Researcher: The target is a DUF7660 domain-containing protein from Actinomycetes: MNAYETGRSADISATDLDRVASHADVAHIVERMLHDLRAHPDAWENGTLERFLDALAASFDALPPLHANRGERMPDQPTWKLIAEVLVMATGYE

The starting nanobody, numbered sequentially along its chain, is: QLQLVESGGGLVQAGGSMRLSCAASGSVFYYQMGWHRQAPGKQRELVAAILLSSTYYDDSVKGRFTISRDNTKNTVYLQMNSLKVEDTAVYYCARGNYRNGREKTYWGQGTQVTVSS

Predicted complex (target, then binder):
């Protein structure tokens, strides 16, 4: 990536998301997202409430295709990790 | 705007191995990234896909092919082992966007893989 980071997702790594196991971990991820937004208010692709909510709906909608390709149904209940992943995904999902 | 560039294809003998790379100009973690292939006279078929922590493999390549990615390089890989002549095809990297039940797919230019007996 070049030196200009506009239109990115929140600055939360896949490694950080891999460690999420509880509702408290999700809250900490969201707090870090907020700090990232405050520090870099124009960096997120979806940095306004309207854009974020639109992308959040799309991010949840995007999950079933991979499971359907495997002949599986989506789980009835998400893991806390999946919830955190989708929240971060929505900050940059086009 | 999004660019996907495949590399790593070429000629290999049956039983051999090859790794394909797909360099993306944007994030690969948050999208369904896939490898598709198209043999002459056949329809393009999904070979492997990855989204977040989940992966998919077609039955014809399961156990022989491994999809992976490096999120810091925005690059997706396809490790192909125990190659067969039937694996000969143009391999395409793809990024899927899904909204309201609709799919929009961005395609790379493709890289030729030829497996000789």
């Amino acid at each position: 990536m070049n030196a200009y980071e506009t239109g990115r997702s929140a600055d939360i790594s896949a490694t950080d998301l891999d460690r999420v196991a509880s509702h408290a971990d999700v809250a900490h991820i969201v707090e870090r997202m907020l700090h990232d937004l405050r520090a870099h208010p124009d960096a997120w692709e979806n940095g306004t409430l309207e854009r974020f909510l639109d992308a959040l709906a799309a991010s949840f909608d995007a999950l079933p295709p991979l499971h359907a390709n495997r002949g599986e149904r989506m789980p009835d209940q998400p893991t806390w990790k999946l919830i955190a992943e989708v929240l971060v995904m929505a900050t940059g999902y086009e | 705007q999004l660019q996907l560039v495949e590399s790593g294809g070429g000629l290999v003998q049956a039983g051999g191995s090859m790794r394909l790379s797909c360099a993306a100009s944007g994030s690969v973690f948050y999208y369904q990234m896939g490898w598709h292939r198209q043999a002459p006279g056949k329809q393009r078929e999904l070979v492997a896909a990855i989204l977040l922590s989940s992966t998919y493999y077609d039955d014809s390549v399961k156990g022989r092919f491994t999809i992976s990615r490096d999120n810091t390089k925005n690059t997706v890989y396809l490790q192909m082992n125990s190659l067969k002549v039937e694996d000969t095809a143009v391999y395409y990297c793809a990024r899927g966007n899904y909204r309201n039940g609709r799919e929009k797919t961005y395609w790379g230019q493709g890289t030729q893989v030829t497996v000789s007996s």

Modeller: Every structure and binding outcome here is a prediction from a modelled interface, not a measurement.

Researcher: What does Y98V do in the binder's CDR3?

Modeller: Predicted binding is much weaker. The tyrosine rests against target A62 and P65, while its backbone hydrogen-bonds to target Y93. The valine variant has no reliable pose, perhaps because a short, branched side chain cannot cover that surface.

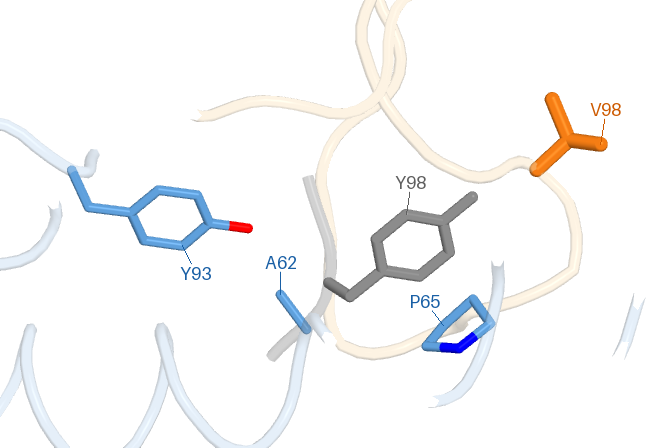
Y98V overlaid on the parent's pose near target A62, P65 and Y93, with the old side chain gray, the new orange and target residues blue. Dashes in these pictures mark polar contacts in a single prediction; the description keeps to bonds found in a majority of the models.

Researcher: And Y98I?

Modeller: This too is predicted to be severely damaging. Isoleucine adds a carbon over valine, yet the binder's placement remains uncertain, suggesting that hydrophobicity alone cannot replace the ring.

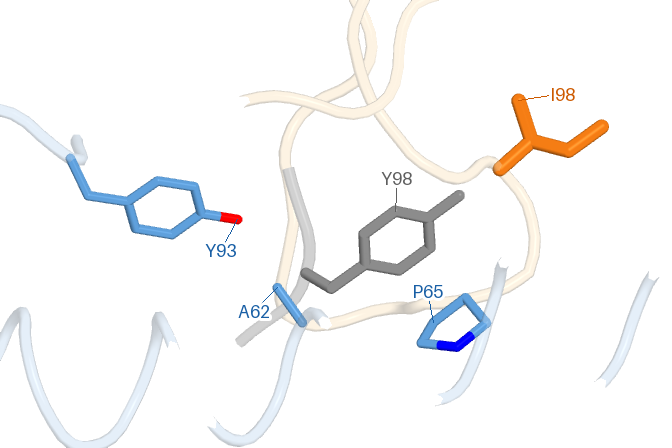
Y98I overlaid on the parent's pose beside target A62, P65 and Y93.

Researcher: What about L51F/G101R, in CDR2 and CDR3?

Modeller: The pair is predicted to destabilize the complex. L51 touches target L63 and L66; in a shifted pose, phenylalanine meets S59, A62, L63 and P64. Arginine loses glycine's backbone hydrogen bond to target D61 and finds no lasting partner. Either change could be responsible.

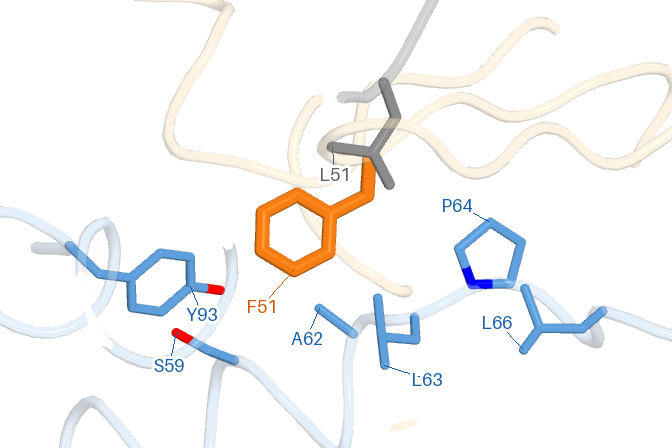
L51F among target S59, A62, L63, P64 and L66.

Researcher: How does Y56T/R95Y fare, in the same loops?

Modeller: Predicted binding is far weaker. In the parent, Y56 lies against target N69 and R70, while R95 only grazes target E94. Without a dependable pose for the variant, contacts cannot explain the loss.

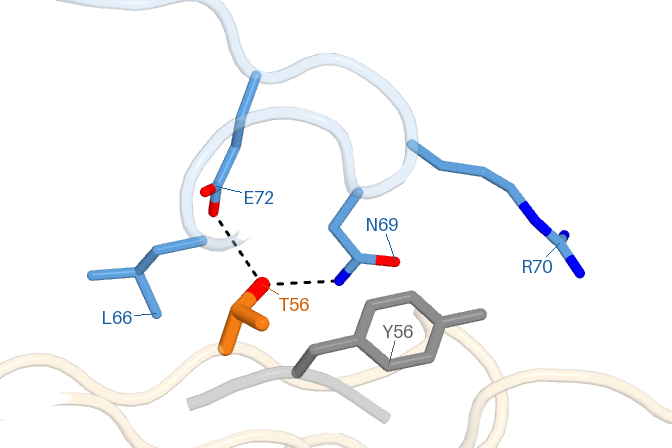
Y56T near target L66, N69, R70 and E72.

Researcher: And T55Q/Y56S, both in CDR2?

Modeller: Together they are predicted to be damaging. Binder position 55 stays at the fringe of the interface. Serine touches target L66 and R70 but lacks tyrosine's contact with N69, so losing the ring may matter, although this round does not isolate it.

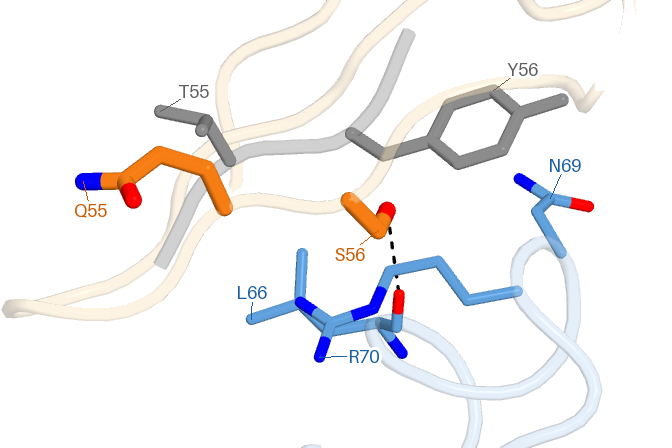
T55Q/Y56S beside target L66, N69 and R70.

Researcher: What happens with Y98H?

Modeller: Predicted binding is weaker, though less so than with valine or isoleucine. Histidine keeps the contact with target A62 and the backbone bond to Y93, and hydrogen-bonds to D61, but loses P65. A smaller ring seems only a partial substitute.

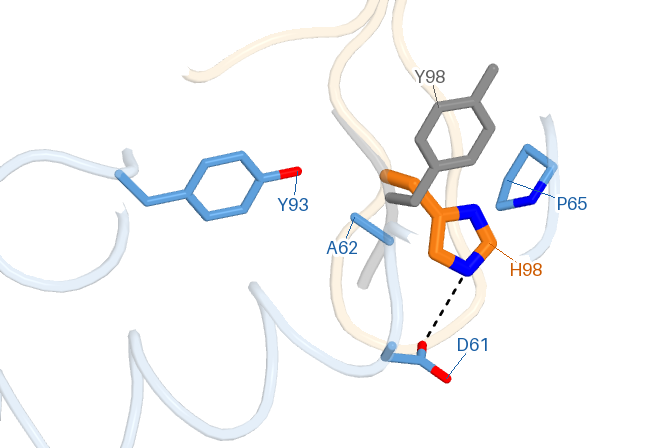
Y98H with target D61, A62, P65 and Y93.

Researcher: What does Y30V do in CDR1?

Modeller: It is predicted to stabilize the complex, and the variant becomes the parent. Tyrosine contacts target S9, V88 and M89, whereas valine sits against M89 and G92. The pose shifts: binder Q32 gains hydrogen bonds to target N69 and R70, and binder F29 reaches target S13, though the G101 bond to target D61 disappears. The smaller side chain may let the loop settle more favorably.

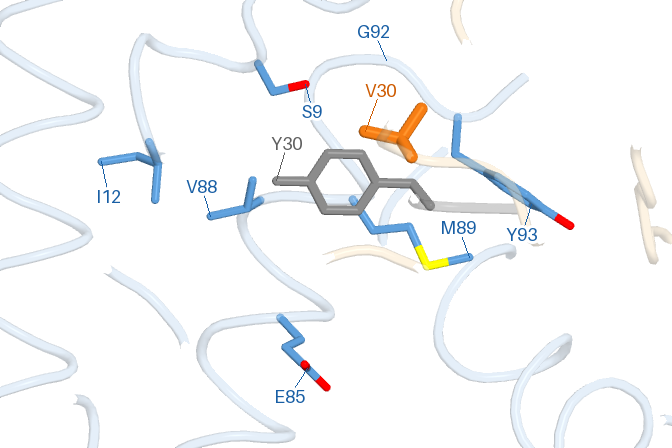
Y30V near target S9, V88, M89 and G92.

Researcher: And V30S at that same position?

Modeller: Predicted binding is weaker. Serine still touches target M89 and G92 and adds a hydrogen bond to the M89 backbone, but binder F29 loses target S13 and binder Q32 loses its bond to N69. This patch apparently prefers a compact nonpolar group.

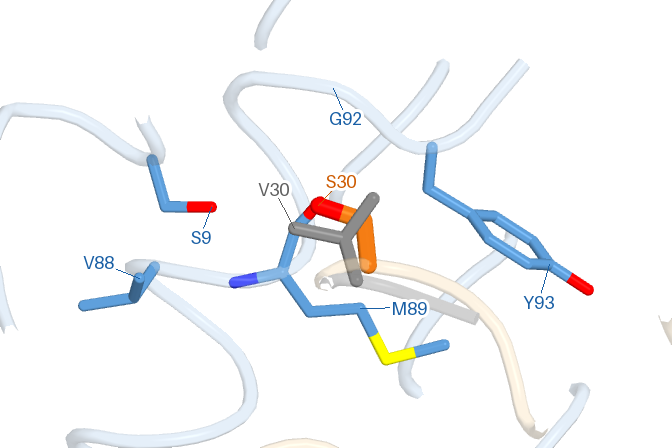
V30S beside target V88, M89 and G92.

Researcher: How about F29W/R99T, in CDR1 and CDR3?

Modeller: That is predicted to destabilize the complex greatly. Phenylalanine lies against target S9, S13 and A14; tryptophan stays there, hydrogen-bonding to S9 and reaching L17. Threonine merely brushes target P65, giving up arginine's salt bridge to target D54 and contacts with A58 and E94. The lost charge pair is a plausible cause, but the changes come together.

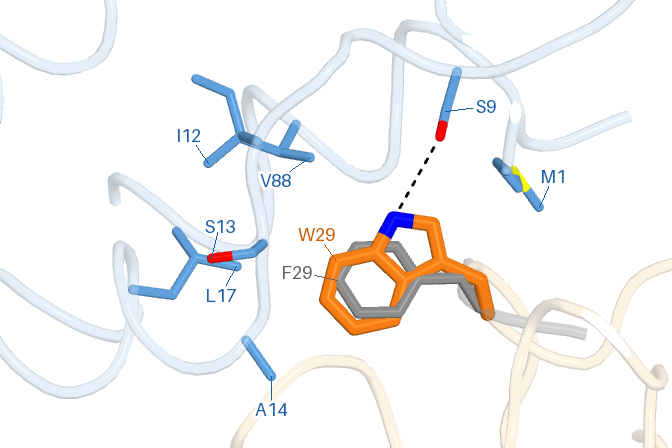
F29W among target S9, S13, A14 and L17.

Researcher: What comes of F29Y/V30L?

Modeller: Predicted binding is much weaker, and no trustworthy pose emerges. Both side chains grow, which might crowd target S9, S13 and A14 around the first, or M89 and G92 around the second. That remains a guess.

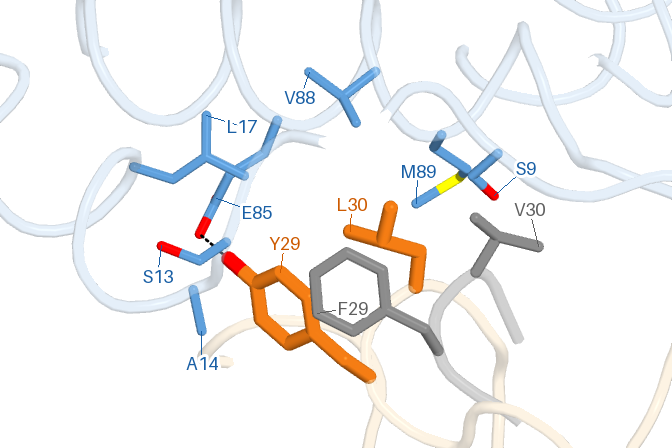
F29Y/V30L near target S9, S13, A14 and M89.

Researcher: And E103Y, in CDR3?

Modeller: This is predicted to be advantageous and is carried forward. Glutamate has no consistent partner, while tyrosine lies along target P65, L66 and N69 and hydrogen-bonds to N69. A ring with a polar tip plausibly suits this partly nonpolar helix surface. Elsewhere, binder S53 trades its bond to target K81 for a backbone bond to E85.

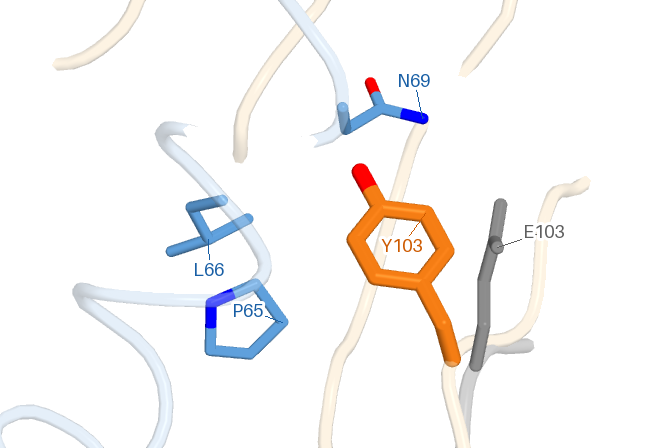
E103Y with target P65, L66 and N69.

Researcher: What does R99F do on that parent?

Modeller: It is predicted to be highly damaging. Arginine pairs with target D54, touches A58 and E94, and hydrogen-bonds to the E94 backbone. Phenylalanine holds none of these contacts, suggesting that bulk cannot replace the positive charge.

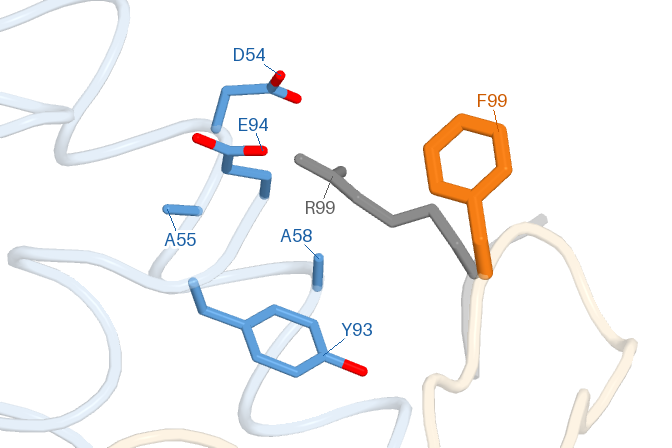
R99F near target D54, A58 and E94.

Researcher: How does S54T/G96Y fare, in CDR2 and CDR3?

Modeller: Predicted binding is stronger, and both changes join the parent. Threonine preserves serine's hydrogen bond to target E85, and tyrosine reaches target N69 where glycine has no regular contact. Binder Q32 and A49 also gain packing against target R70, although binder Y56 loses target E72 and Y103 loses L66. Added coverage may help, but neither change can take sole credit.

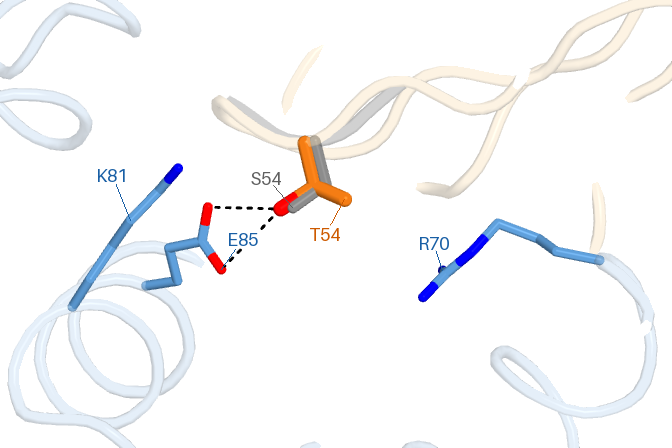
S54T beside target R70, K81 and E85.

Researcher: What about Y98N?

Modeller: It is predicted to destabilize the complex. Asparagine retains target A62, P65 and the backbone bond to Y93, but lacks the D61 contact that tyrosine makes in this parent. Tyrosine's broad ring probably covers the helix more fully.

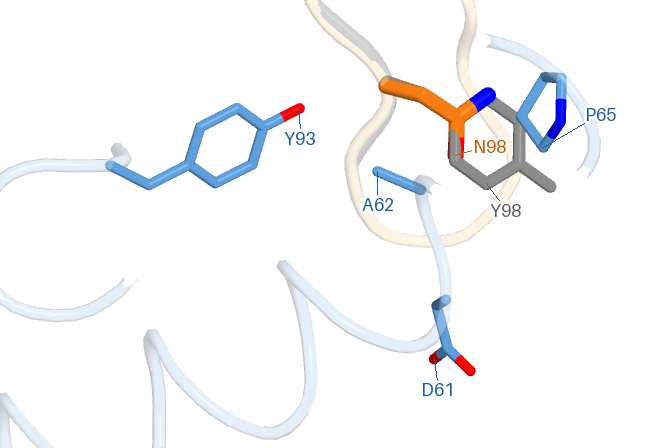
Y98N with target D61, A62, P65 and Y93.

Researcher: And R99E?

Modeller: Predicted binding is far weaker. The salt bridge to target D54 and the packing against A58 and E94 vanish. Glutamate is probably repelled by these acidic surroundings.

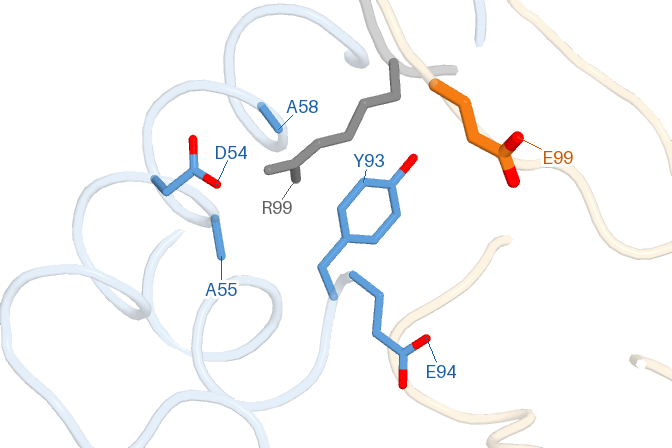
R99E near target D54, A58 and E94.

Researcher: What does S53Y do in CDR2?

Modeller: The change is predicted to be damaging. Serine fits against target A14, L17 and D18, bonding to E85 through both backbone and side chain. Tyrosine keeps A14 and L17, touches S13 and bonds to the target's I12 backbone, but loses both E85 bonds, apparently a poor exchange.

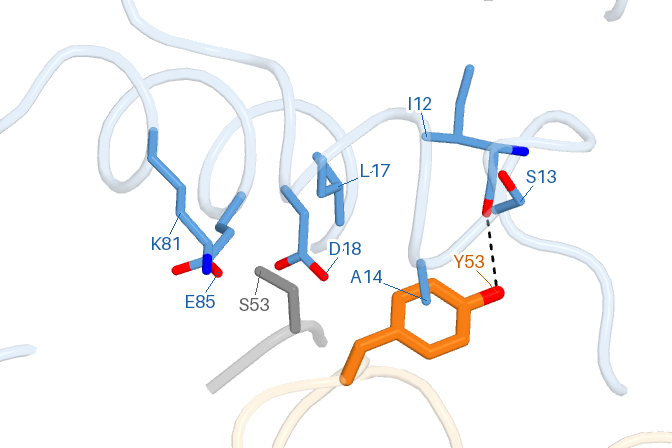
S53Y among target I12, S13, A14, L17 and E85.

Researcher: Which design is best overall?

Modeller: The one carrying Y30V/S54T/G96Y/E103Y, with a confidently modelled interface and much stronger predicted binding than the start. Its sequence is: QLQLVESGGGLVQAGGSMRLSCAASGSVFVYQMGWHRQAPGKQRELVAAILLSTTYYDDSVKGRFTISRDNTKNTVYLQMNSLKVEDTAVYYCARYNYRNGRYKTYWGQGTQVTVSS

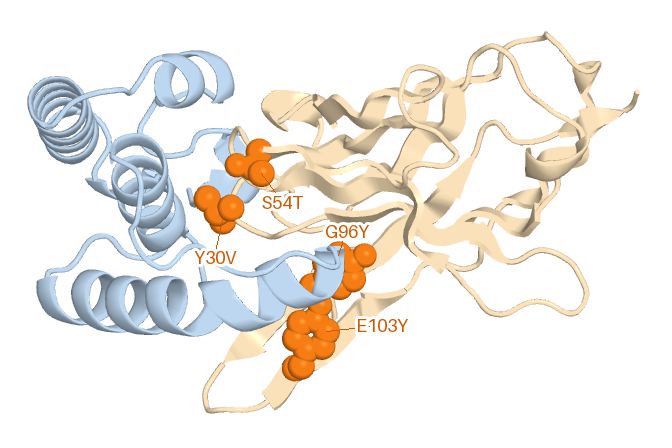
The whole final complex, target pale blue and binder pale orange, with the Y30V/S54T/G96Y/E103Y side chains as orange spheres.

Researcher: What does this target want from a binder?

Modeller: In CDR3, the predictions favor arginine at 99 to pair with target D54, tyrosine at 98 to cover target D61, A62 and P65, and tyrosine at 103 beside target P65 and N69. In CDR1, they favor compact, nonpolar valine at 30 against target M89 and G92, with binder Q32 bonding to target N69 and R70. In CDR2, small hydroxyl side chains at 53 and 54 engage target E85, though T54 is supported only together with Y96.

The predictions disfavor removing or reversing the binder's charge at 99, tyrosine or serine at 30, a bulky ring at 53, and smaller residues at 98, especially those branched next to the backbone. They also lean toward keeping binder F29, L51 and Y56, with less certainty because those positions change only in pairs.